The target was a peptidase C39 domain-containing protein from Actinomycetaceae.

Target sequence: MHRQATDTTCGIAAALQVASKHVPSVKKYADMNAAEAALQQERVHRIASRMGMPWPRSLGTSPWAMTSLLSRATGLKYRRYAWIPGIEDLALSALKRDEDVAFFTGGGTLKVKEPWCFADVIPRHVITASMRGDQIEIFEPAEGKYWTMEWSDFVARSRSRTRERAFGNWQRVLVAVIPEGM

Starting minibinder: DDPKDPNFFAAFLALLREDVSDPEAQLRQAPEQWRELEGMIRALLEEAVKEDGLSPGQERKGRRPRRATLRAMGRPYLRWVARLEREVAALRAQ

Co-folded model of the target and the binder:
Amino acid sequence: MHRQATDTTCGIAAALQVASKHVPSVKKYADMNAAEAALQQERVHRIASRMGMPWPRSLGTSPWAMTSLLSRATGLKYRRYAWIPGIEDLALSALKRDEDVAFFTGGGTLKVKEPWCFADVIPRHVITASMRGDQIEIFEPAEGKYWTMEWSDFVARSRSRTRERAFGNWQRVLVAVIPEGM
Amino acid sequence: DDPKDPNFFAAFLALLREDVSDPEAQLRQAPEQWRELEGMIRALLEEAVKEDGLSPGQERKGRRPRRATLRAMGRPYLRWVARLEREVAALRAQ
Repeated sequence: MHRQATDTTCGIAAALQVASKHVPSVKKYADMNAAEAALQQERVHRIASRMGMPWPRSLGTSPWAMTSLLSRATGLKYRRYAWIPGIEDLALSALKRDEDVAFFTGGGTLKVKEPWCFADVIPRHVITASMRGDQIEIFEPAEGKYWTMEWSDFVARSRSRTRERAFGNWQRVLVAVIPEGM
Repeated sequence: DDPKDPNFFAAFLALLREDVSDPEAQLRQAPEQWRELEGMIRALLEEAVKEDGLSPGQERKGRRPRRATLRAMGRPYLRWVARLEREVAALRAQ
């Protein structure tokens, strides 16, 4: 699977990973060379930059753009959620239905005992997850790599180097983009 | 880059373009999106306070907003609204 072609296309690469599983015209995307894939990421990015409220260019793809991209990639209706208690169960329910979930990661700019600042709640990176057996599989577009872990490890509050690498070297999930249940 | 080649994402790109084809609907939705952004920021900051275990007084000092965050997001939002208004005006002139 192709990694993000630029520093700002993590959400695009993540959305195309999902689309490649569900959209017939996108299924050959994984077989493209890196230059061809980068061209397709740019075409999608150009449209996505007009979806929903503008996001600062340095922060990549917005939660509203990811919602639209994933809804079109899957045919499901997606919604945005701040990562607060109760949302973990909602995300897990979608994963157990064999549906894709996107997560915005960030945080970790301040450590131990300091209060949170607004920088720690700004989404910095996008990953996608799906169920693989009894574990979850994460696509991390900065490296273009997959990670597998237990759900309990994914949502744990303790520090974990493996989880942080799967989060694109960020410490926390901040926002989830989850399909509605039927 | 042939838009007639089905293997060049043409069908998928056409679906995506539908989501940006109605600037008047986007303009109507813009205030709700702003309120949603503010709500998400507030919820995340409140959750961070619970996780840190700070006293309410320490929490208030450490949670200075928030105006800088909202101002930093408010300018792109206003530019977007202005762009949508220009697009609607252009469509009506046709």

All structures and binding outcomes here were predicted by computer, and none was measured.

Round 1 tried E18V, and predicted affinity showed no real departure from the running best, the starting design. Glu18, in the binder's first helix, had formed a salt bridge with the target's Arg72, which valine only grazed. That bridge seemed dispensable, perhaps because the binder's Asp19 paired with the same arginine. The substitution was not kept.

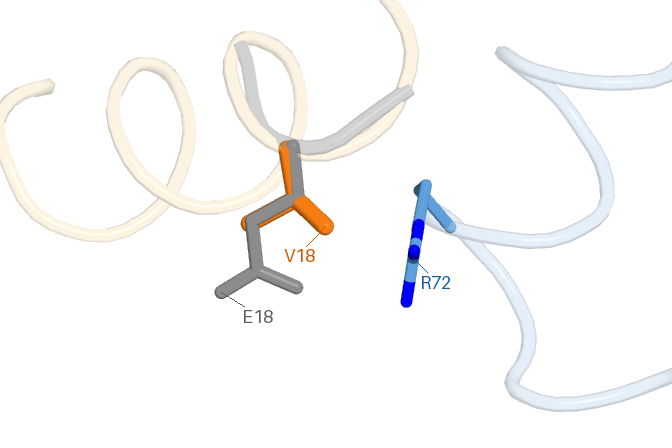
E18V beside the target's Arg72, with the old side chain in gray, the new one in orange and the target in blue. Throughout, dashed lines are the polar contacts of just the one model drawn; a bond that most other predictions lack is treated as absent in the text.

Round 2 made the substitution F12H, and the outcome was a steep decline in predicted binding. Phe12 had reached from the first helix to the target's Ala19, Val23, Val26, Arg72 and Ala73. With histidine, the binder could not be placed reliably. A smaller, more polar ring probably suited this largely hydrophobic patch poorly, and Phe12 stayed.

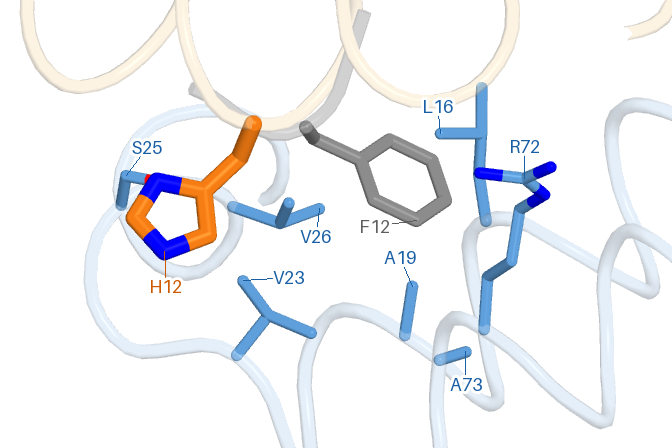
F12H among target residues including Ala19, Val23, Val26 and Arg72.

Round 3 set F12G and E47I against the running best: far weaker, by prediction. Glycine removed the same aromatic ring and tends to destabilize helices, while isoleucine replaced a second-helix glutamate that had rested against the target's Pro85. No dependable binding geometry emerged, and both were dropped. Given the previous round, losing Phe12 was the likelier cause, although E47I was not tested alone.

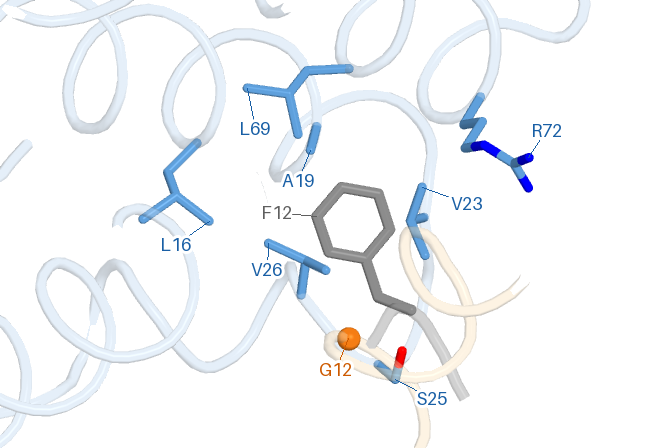
F12G with the target's Leu16, Ala19, Val23 and Val26.

In round 4, D19A was expected to weaken binding. Asp19, in the first helix, had both leaned on the target's Arg72 and formed a salt bridge with it. Alanine preserved the contact without the charge, and the binder's Phe12 drew away from the target's Arg72 and Ala73. This suggested that the acid at position 19 mattered more than its neighbor at 18. Asp19 was retained.

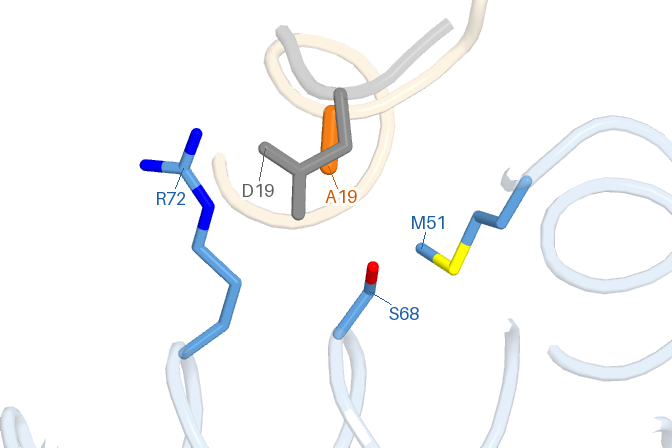
D19A near the target's Met51, Ser68 and Arg72.

Relative to the running best, E51D and D52A in round 5 did not appreciably alter the modelled association. At the end of the second helix, the shorter Asp51 maintained glutamate's salt bridges to the target's Arg157 and Arg172. Asp52 had only brushed the target's Pro115 and Trp116, so its replacement apparently gave up little. Neither substitution was carried forward.

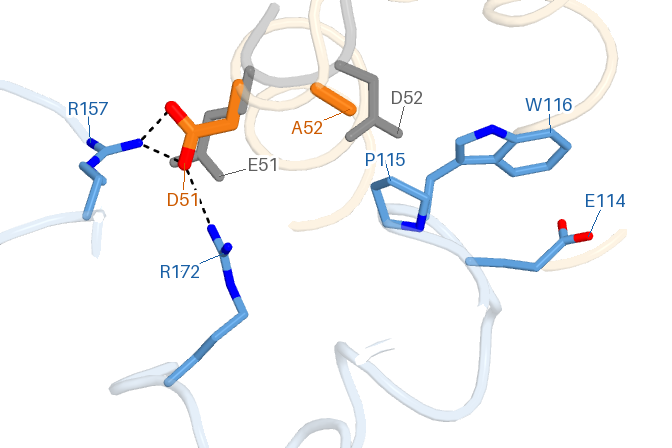
E51D and D52A with the target's Pro115, Trp116, Arg157 and Arg172.

In round 6, F9Y and L16R rendered the binder much less sticky toward the target in the prediction. The binder's Leu16 had nestled among the target's Val44, Ile47, Met51, Leu69 and Arg72, whereas arginine found no lasting partner. Tyr9 still met the target's Val26 and Gln40 and gained Val44, but lost Leu16, Tyr29 and Met32 there as the binder shifted. A positive charge in a greasy pocket beside an arginine was a plausible culprit, though tyrosine's hydroxyl may have contributed. Both were discarded.

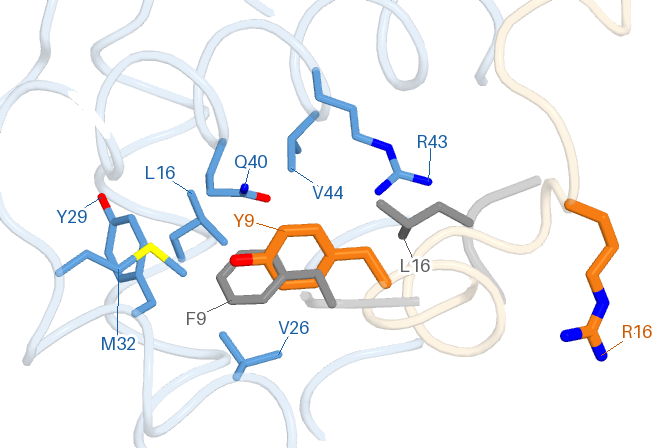
F9Y and L16R with target residues including Val26, Tyr29, Gln40 and Val44.

Round 7 tried Q26M, and predicted affinity fell far below the running best. Gln26, in the second helix, had hydrogen-bonded to the backbone of the target's Arg50. Methionine could not reproduce that bond and lay against the target's Pro54, with the binder in a different orientation. The hydrogen bond may have helped hold the helix in register, and Gln26 stayed.

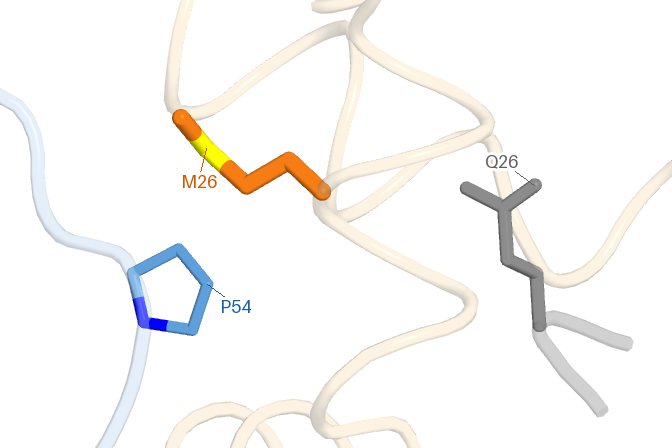
Q26M beside the target's Pro54, with the old binder overlaid on the new pose.

Round 8 introduced L13D and E36K, and the computed outcome was a large decline in binding. Leu13 had sat against the target's Arg43, Val44 and Ile47, while Glu36 had hydrogen-bonded to the target's Trp64 and paired with its Arg80. The variant had no trustworthy placement and was set aside. Burying an acid beside hydrophobic residues could explain this, as could pointing lysine at arginine, but the effects were not separated.

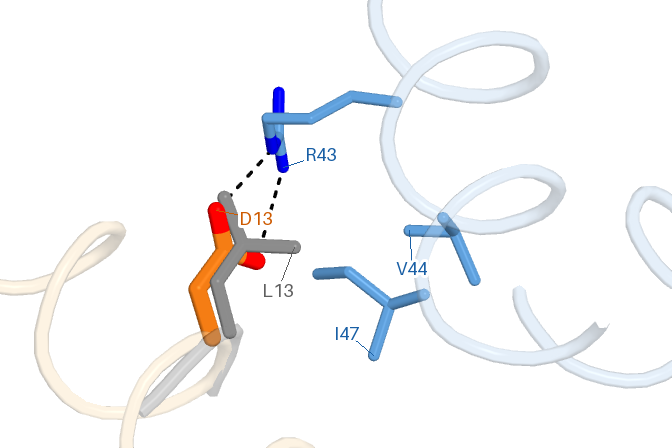
L13D with the target's Arg43, Val44 and Ile47.

Round 9 compared R83E with the running best: about equivalent in predicted binding. Arg83, in the third helix, had stood near the target's Arg50, so reversing its charge could in principle have turned repulsion into attraction. Glutamate, however, formed no persistent contact, suggesting that this position was too peripheral to profit. It was not adopted.

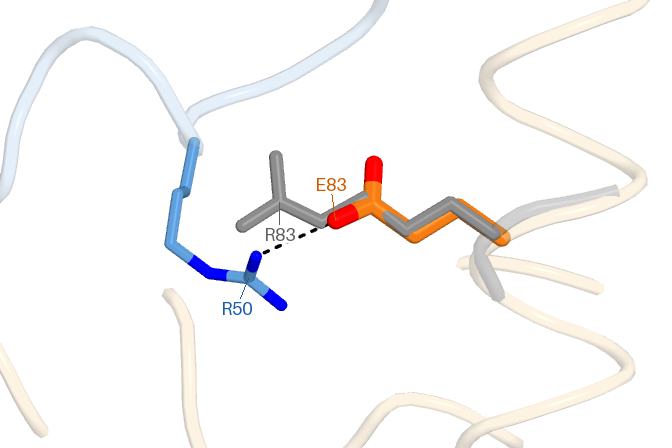
R83E and the target's Arg50.

In round 10, D19Y and R83Y were expected to weaken binding sharply. Tyr19 spread across the target's Met51, Ser68 and Arg72 but gave up the salt bridge, and Tyr83 did not engage the target steadily. The binder shifted, losing contacts from its first and third helices. As with D19A, the missing acid was a reasonable suspect, although the second substitution left room for doubt. Neither was kept.

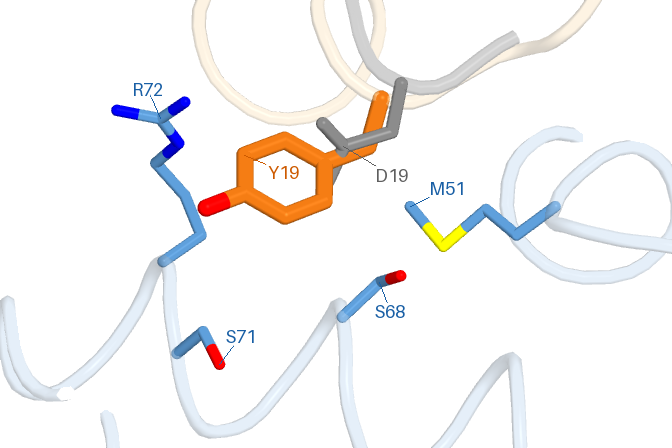
D19Y with the target's Met51, Ser68, Ser71 and Arg72.

Relative to the running best, F8S and A11S in round 11 strengthened the predicted association. Ala11, in the first helix, had scarcely reached the target's Ser25, and serine supplied a hydroxyl that hydrogen-bonded to it. In the preceding loop, position 8 traded a backbone hydrogen bond with the target's Arg43 for a glancing contact with that same Ser25. Small polar residues may have suited this edge of the site, though neither substitution was isolated. Both entered the running best.

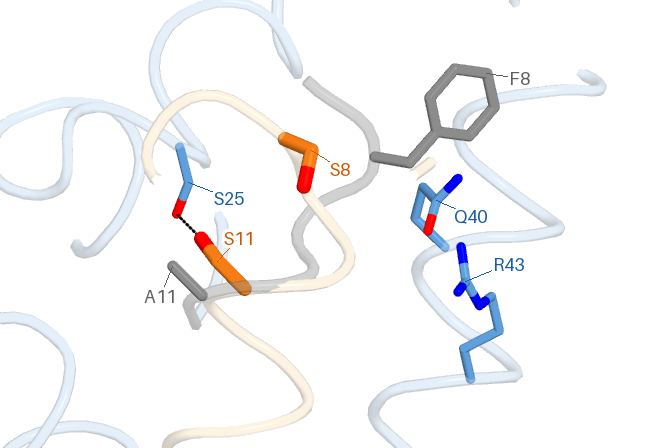
F8S and A11S with the target's Ser25, Gln40 and Arg43.

In round 12, Q33I made the modelled binder stickier toward the target. Gln33, in the second helix, had touched the target's Trp64 and hydrogen-bonded to the backbone of its Met53. Isoleucine lost that bond but stayed against the tryptophan, while the binder's Met73 and Pro76 gained contacts with the target's Met53 and Pro54, respectively. The benefit may have come from how the neighboring helices settled as much as from the nonpolar side chain itself. Q33I was carried forward.

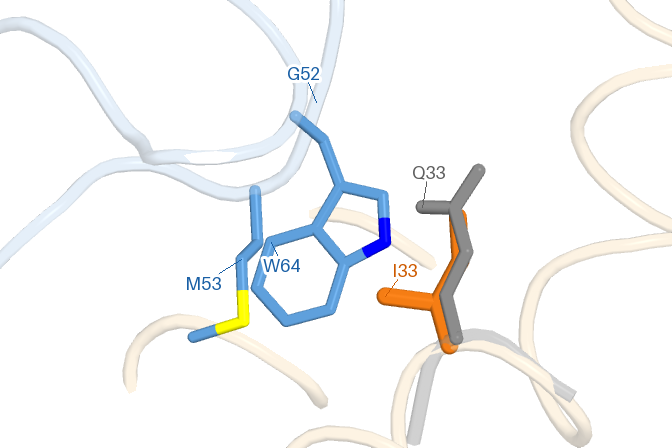
Q33I with the target's Gly52, Met53 and Trp64.

Round 13 tried D1Q and E87Y, and predicted affinity declined from the running best. The binder's Asp1 and Glu87 had formed salt bridges with the target's Arg43 and Arg50, respectively. Glutamine made no stable contact, tyrosine only skimmed Arg50, and the binder moved. One or both of these outlying charge pairs probably helped position it, and both acids were retained.

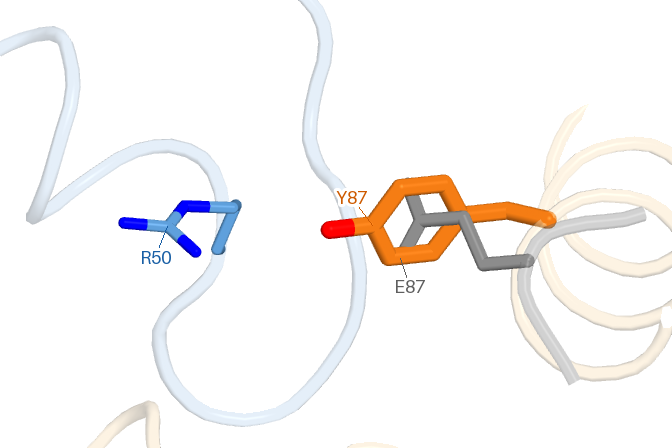
E87Y near the target's Arg50, with the old binder overlaid on the new pose.

Round 14 brought in N7S and R17M, and the result was a large drop in computed binding. Position 7 remained a loop residue with only faint contacts, and Met17 met the target's Ile47 as arginine had. The binder shifted, and its Val20, Thr69 and Met73 lost contact with the target's Met51, Ile122 and Met53, respectively. Contacts at the substituted positions did not explain so large a loss. The pair was dropped.

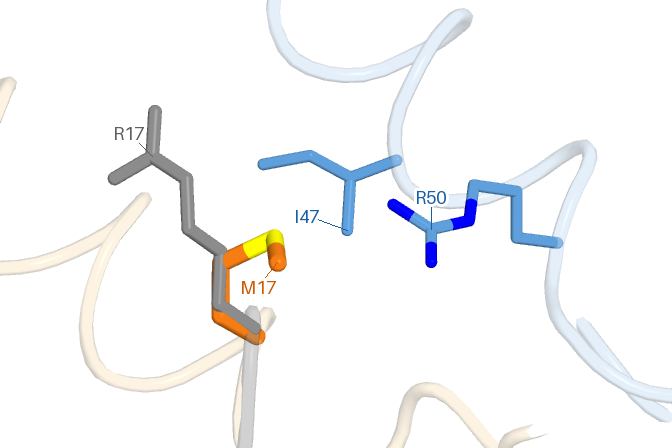
R17M with the target's Ile47 and Arg50.

Round 15 weighed I41F and P65E against the running best: stronger, as predicted binding went. Ile41, in the second helix, had hardly reached the target's Val121, whereas phenylalanine settled against its Phe118. In the third helix, Pro65 had touched the target's Ala119, while Glu65 lay against the target's Cys117 and hydrogen-bonded to the backbone of Phe118. A better grip on this target loop apparently outweighed contacts lost by the binder's Met40 and Leu45. Both were kept, with their separate contributions unknown.

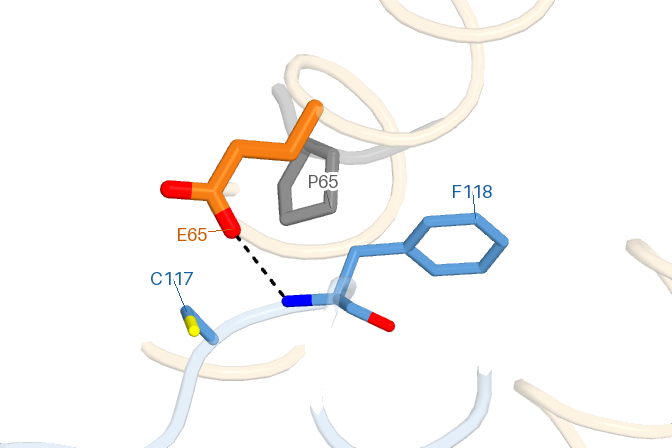
P65E with the target's Cys117 and Phe118, with the old binder overlaid on the new pose.

In round 16, I33N and Y77I were expected to weaken binding greatly. Asn33 still met the target's Met53 and Trp64, and Ile77, in the third helix, kept that methionine and added the adjacent Pro54. Elsewhere, hydrogen bonds from the binder's Val20 and Glu36 to the target's Arg50 and Trp64 disappeared. Losing the tyrosine ring may have mattered, but the contacts gave no clear explanation. Neither substitution was adopted.

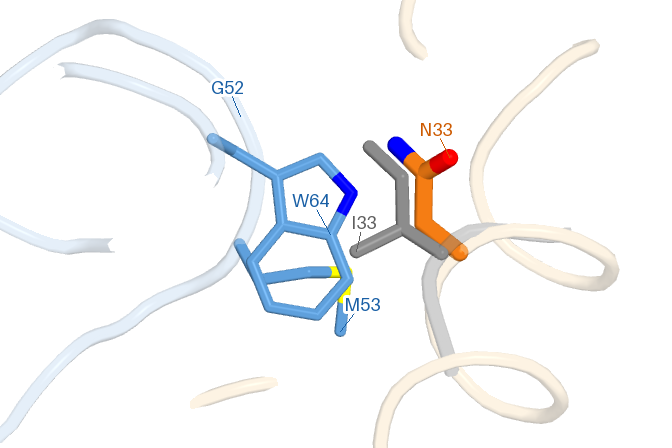
I33N beside the target's Gly52, Met53 and Trp64.

Relative to the running best, N7L and I33D in round 17 left the predicted association essentially unaltered. Leu7 made firmer contact with the target's Pro24. Asp33 let go of the target's Met53 but hydrogen-bonded to its Trp64, as the binder's Glu36 lost its own bond to that residue. Gains and losses may have cancelled, so position 33 did not appear strictly to need a hydrophobic residue. The running best stood.

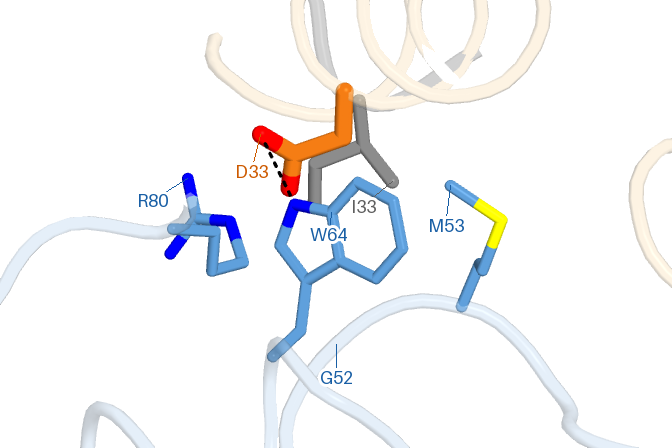
I33D with the target's Gly52, Met53, Trp64 and Arg80.

In round 18, L54V left the binder about as sticky as before in the prediction. This residue, in the loop between the second and third helices, rested on the target's Trp116 as either leucine or valine. The binder's Lys61 lost a hydrogen bond to that tryptophan's backbone, while its Asp52 gained a salt bridge with the target's Arg157. Either branched side chain seemed adequate, and Leu54 stayed.

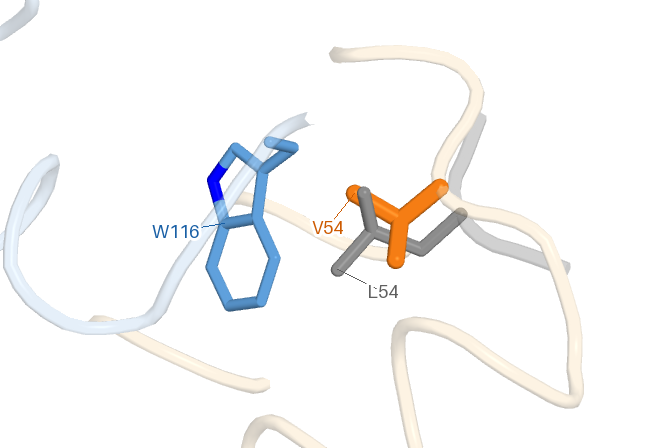
L54V against the target's Trp116.

The overall best was the round 15 design, which carried F8S, A11S, Q33I, I41F and P65E. It was predicted to bind far better than the start, with a confidently modelled interface.

Final sequence: DDPKDPNSFASFLALLREDVSDPEAQLRQAPEIWRELEGMFRALLEEAVKEDGLSPGQERKGRRERRATLRAMGRPYLRWVARLEREVAALRAQ

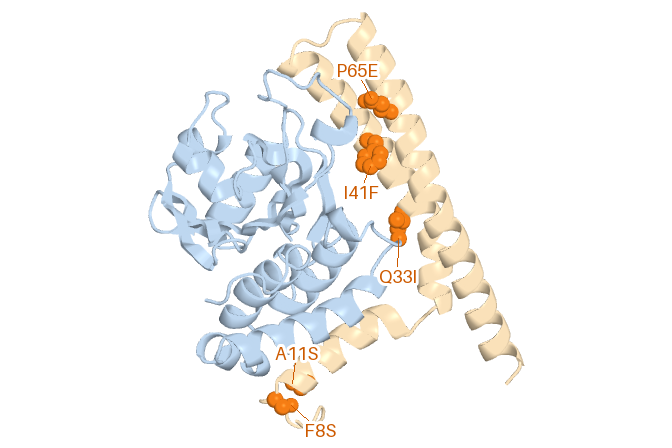
The final complex, with the target in pale blue, the binder in pale orange and side chains that differ from the start as orange spheres.

The predictions favored a first helix with a hydrophobic face, in which Phe9, Phe12, Leu13 and Leu16 covered the target surface around Val26, Val44, Ile47 and Leu69. Beside that face they favored an acid at binder position 19 for the target's Arg72, and the serine pair at 8 and 11 near its Ser25. Along the second helix, the preferred design offered Gln26 to the backbone of the target's Arg50, Ile33 and Leu37 to its Met53 and Trp64, and Glu36 to its Arg80. Phe41 and Glu65 together held the target's Phe118 loop, while the aromatic Tyr77 and Trp80 covered its Met53.

The clearest things to avoid, each tested alone, were replacing the binder's Phe12 with a more polar ring, removing the charge of Asp19 and giving up the hydrogen bond of Gln26. Paired substitutions also argued, less directly, against charges at binder positions 13 and 16, a positive residue at 36, losing the acids at 1 and 87, and disturbing Arg17 or Tyr77. Positions 18, 51, 52, 54 and 83 allowed some latitude. Overall, the predictions favored nonpolar side chains on the target's hydrophobic patches, bordered by well-placed acids and hydrogen bonds.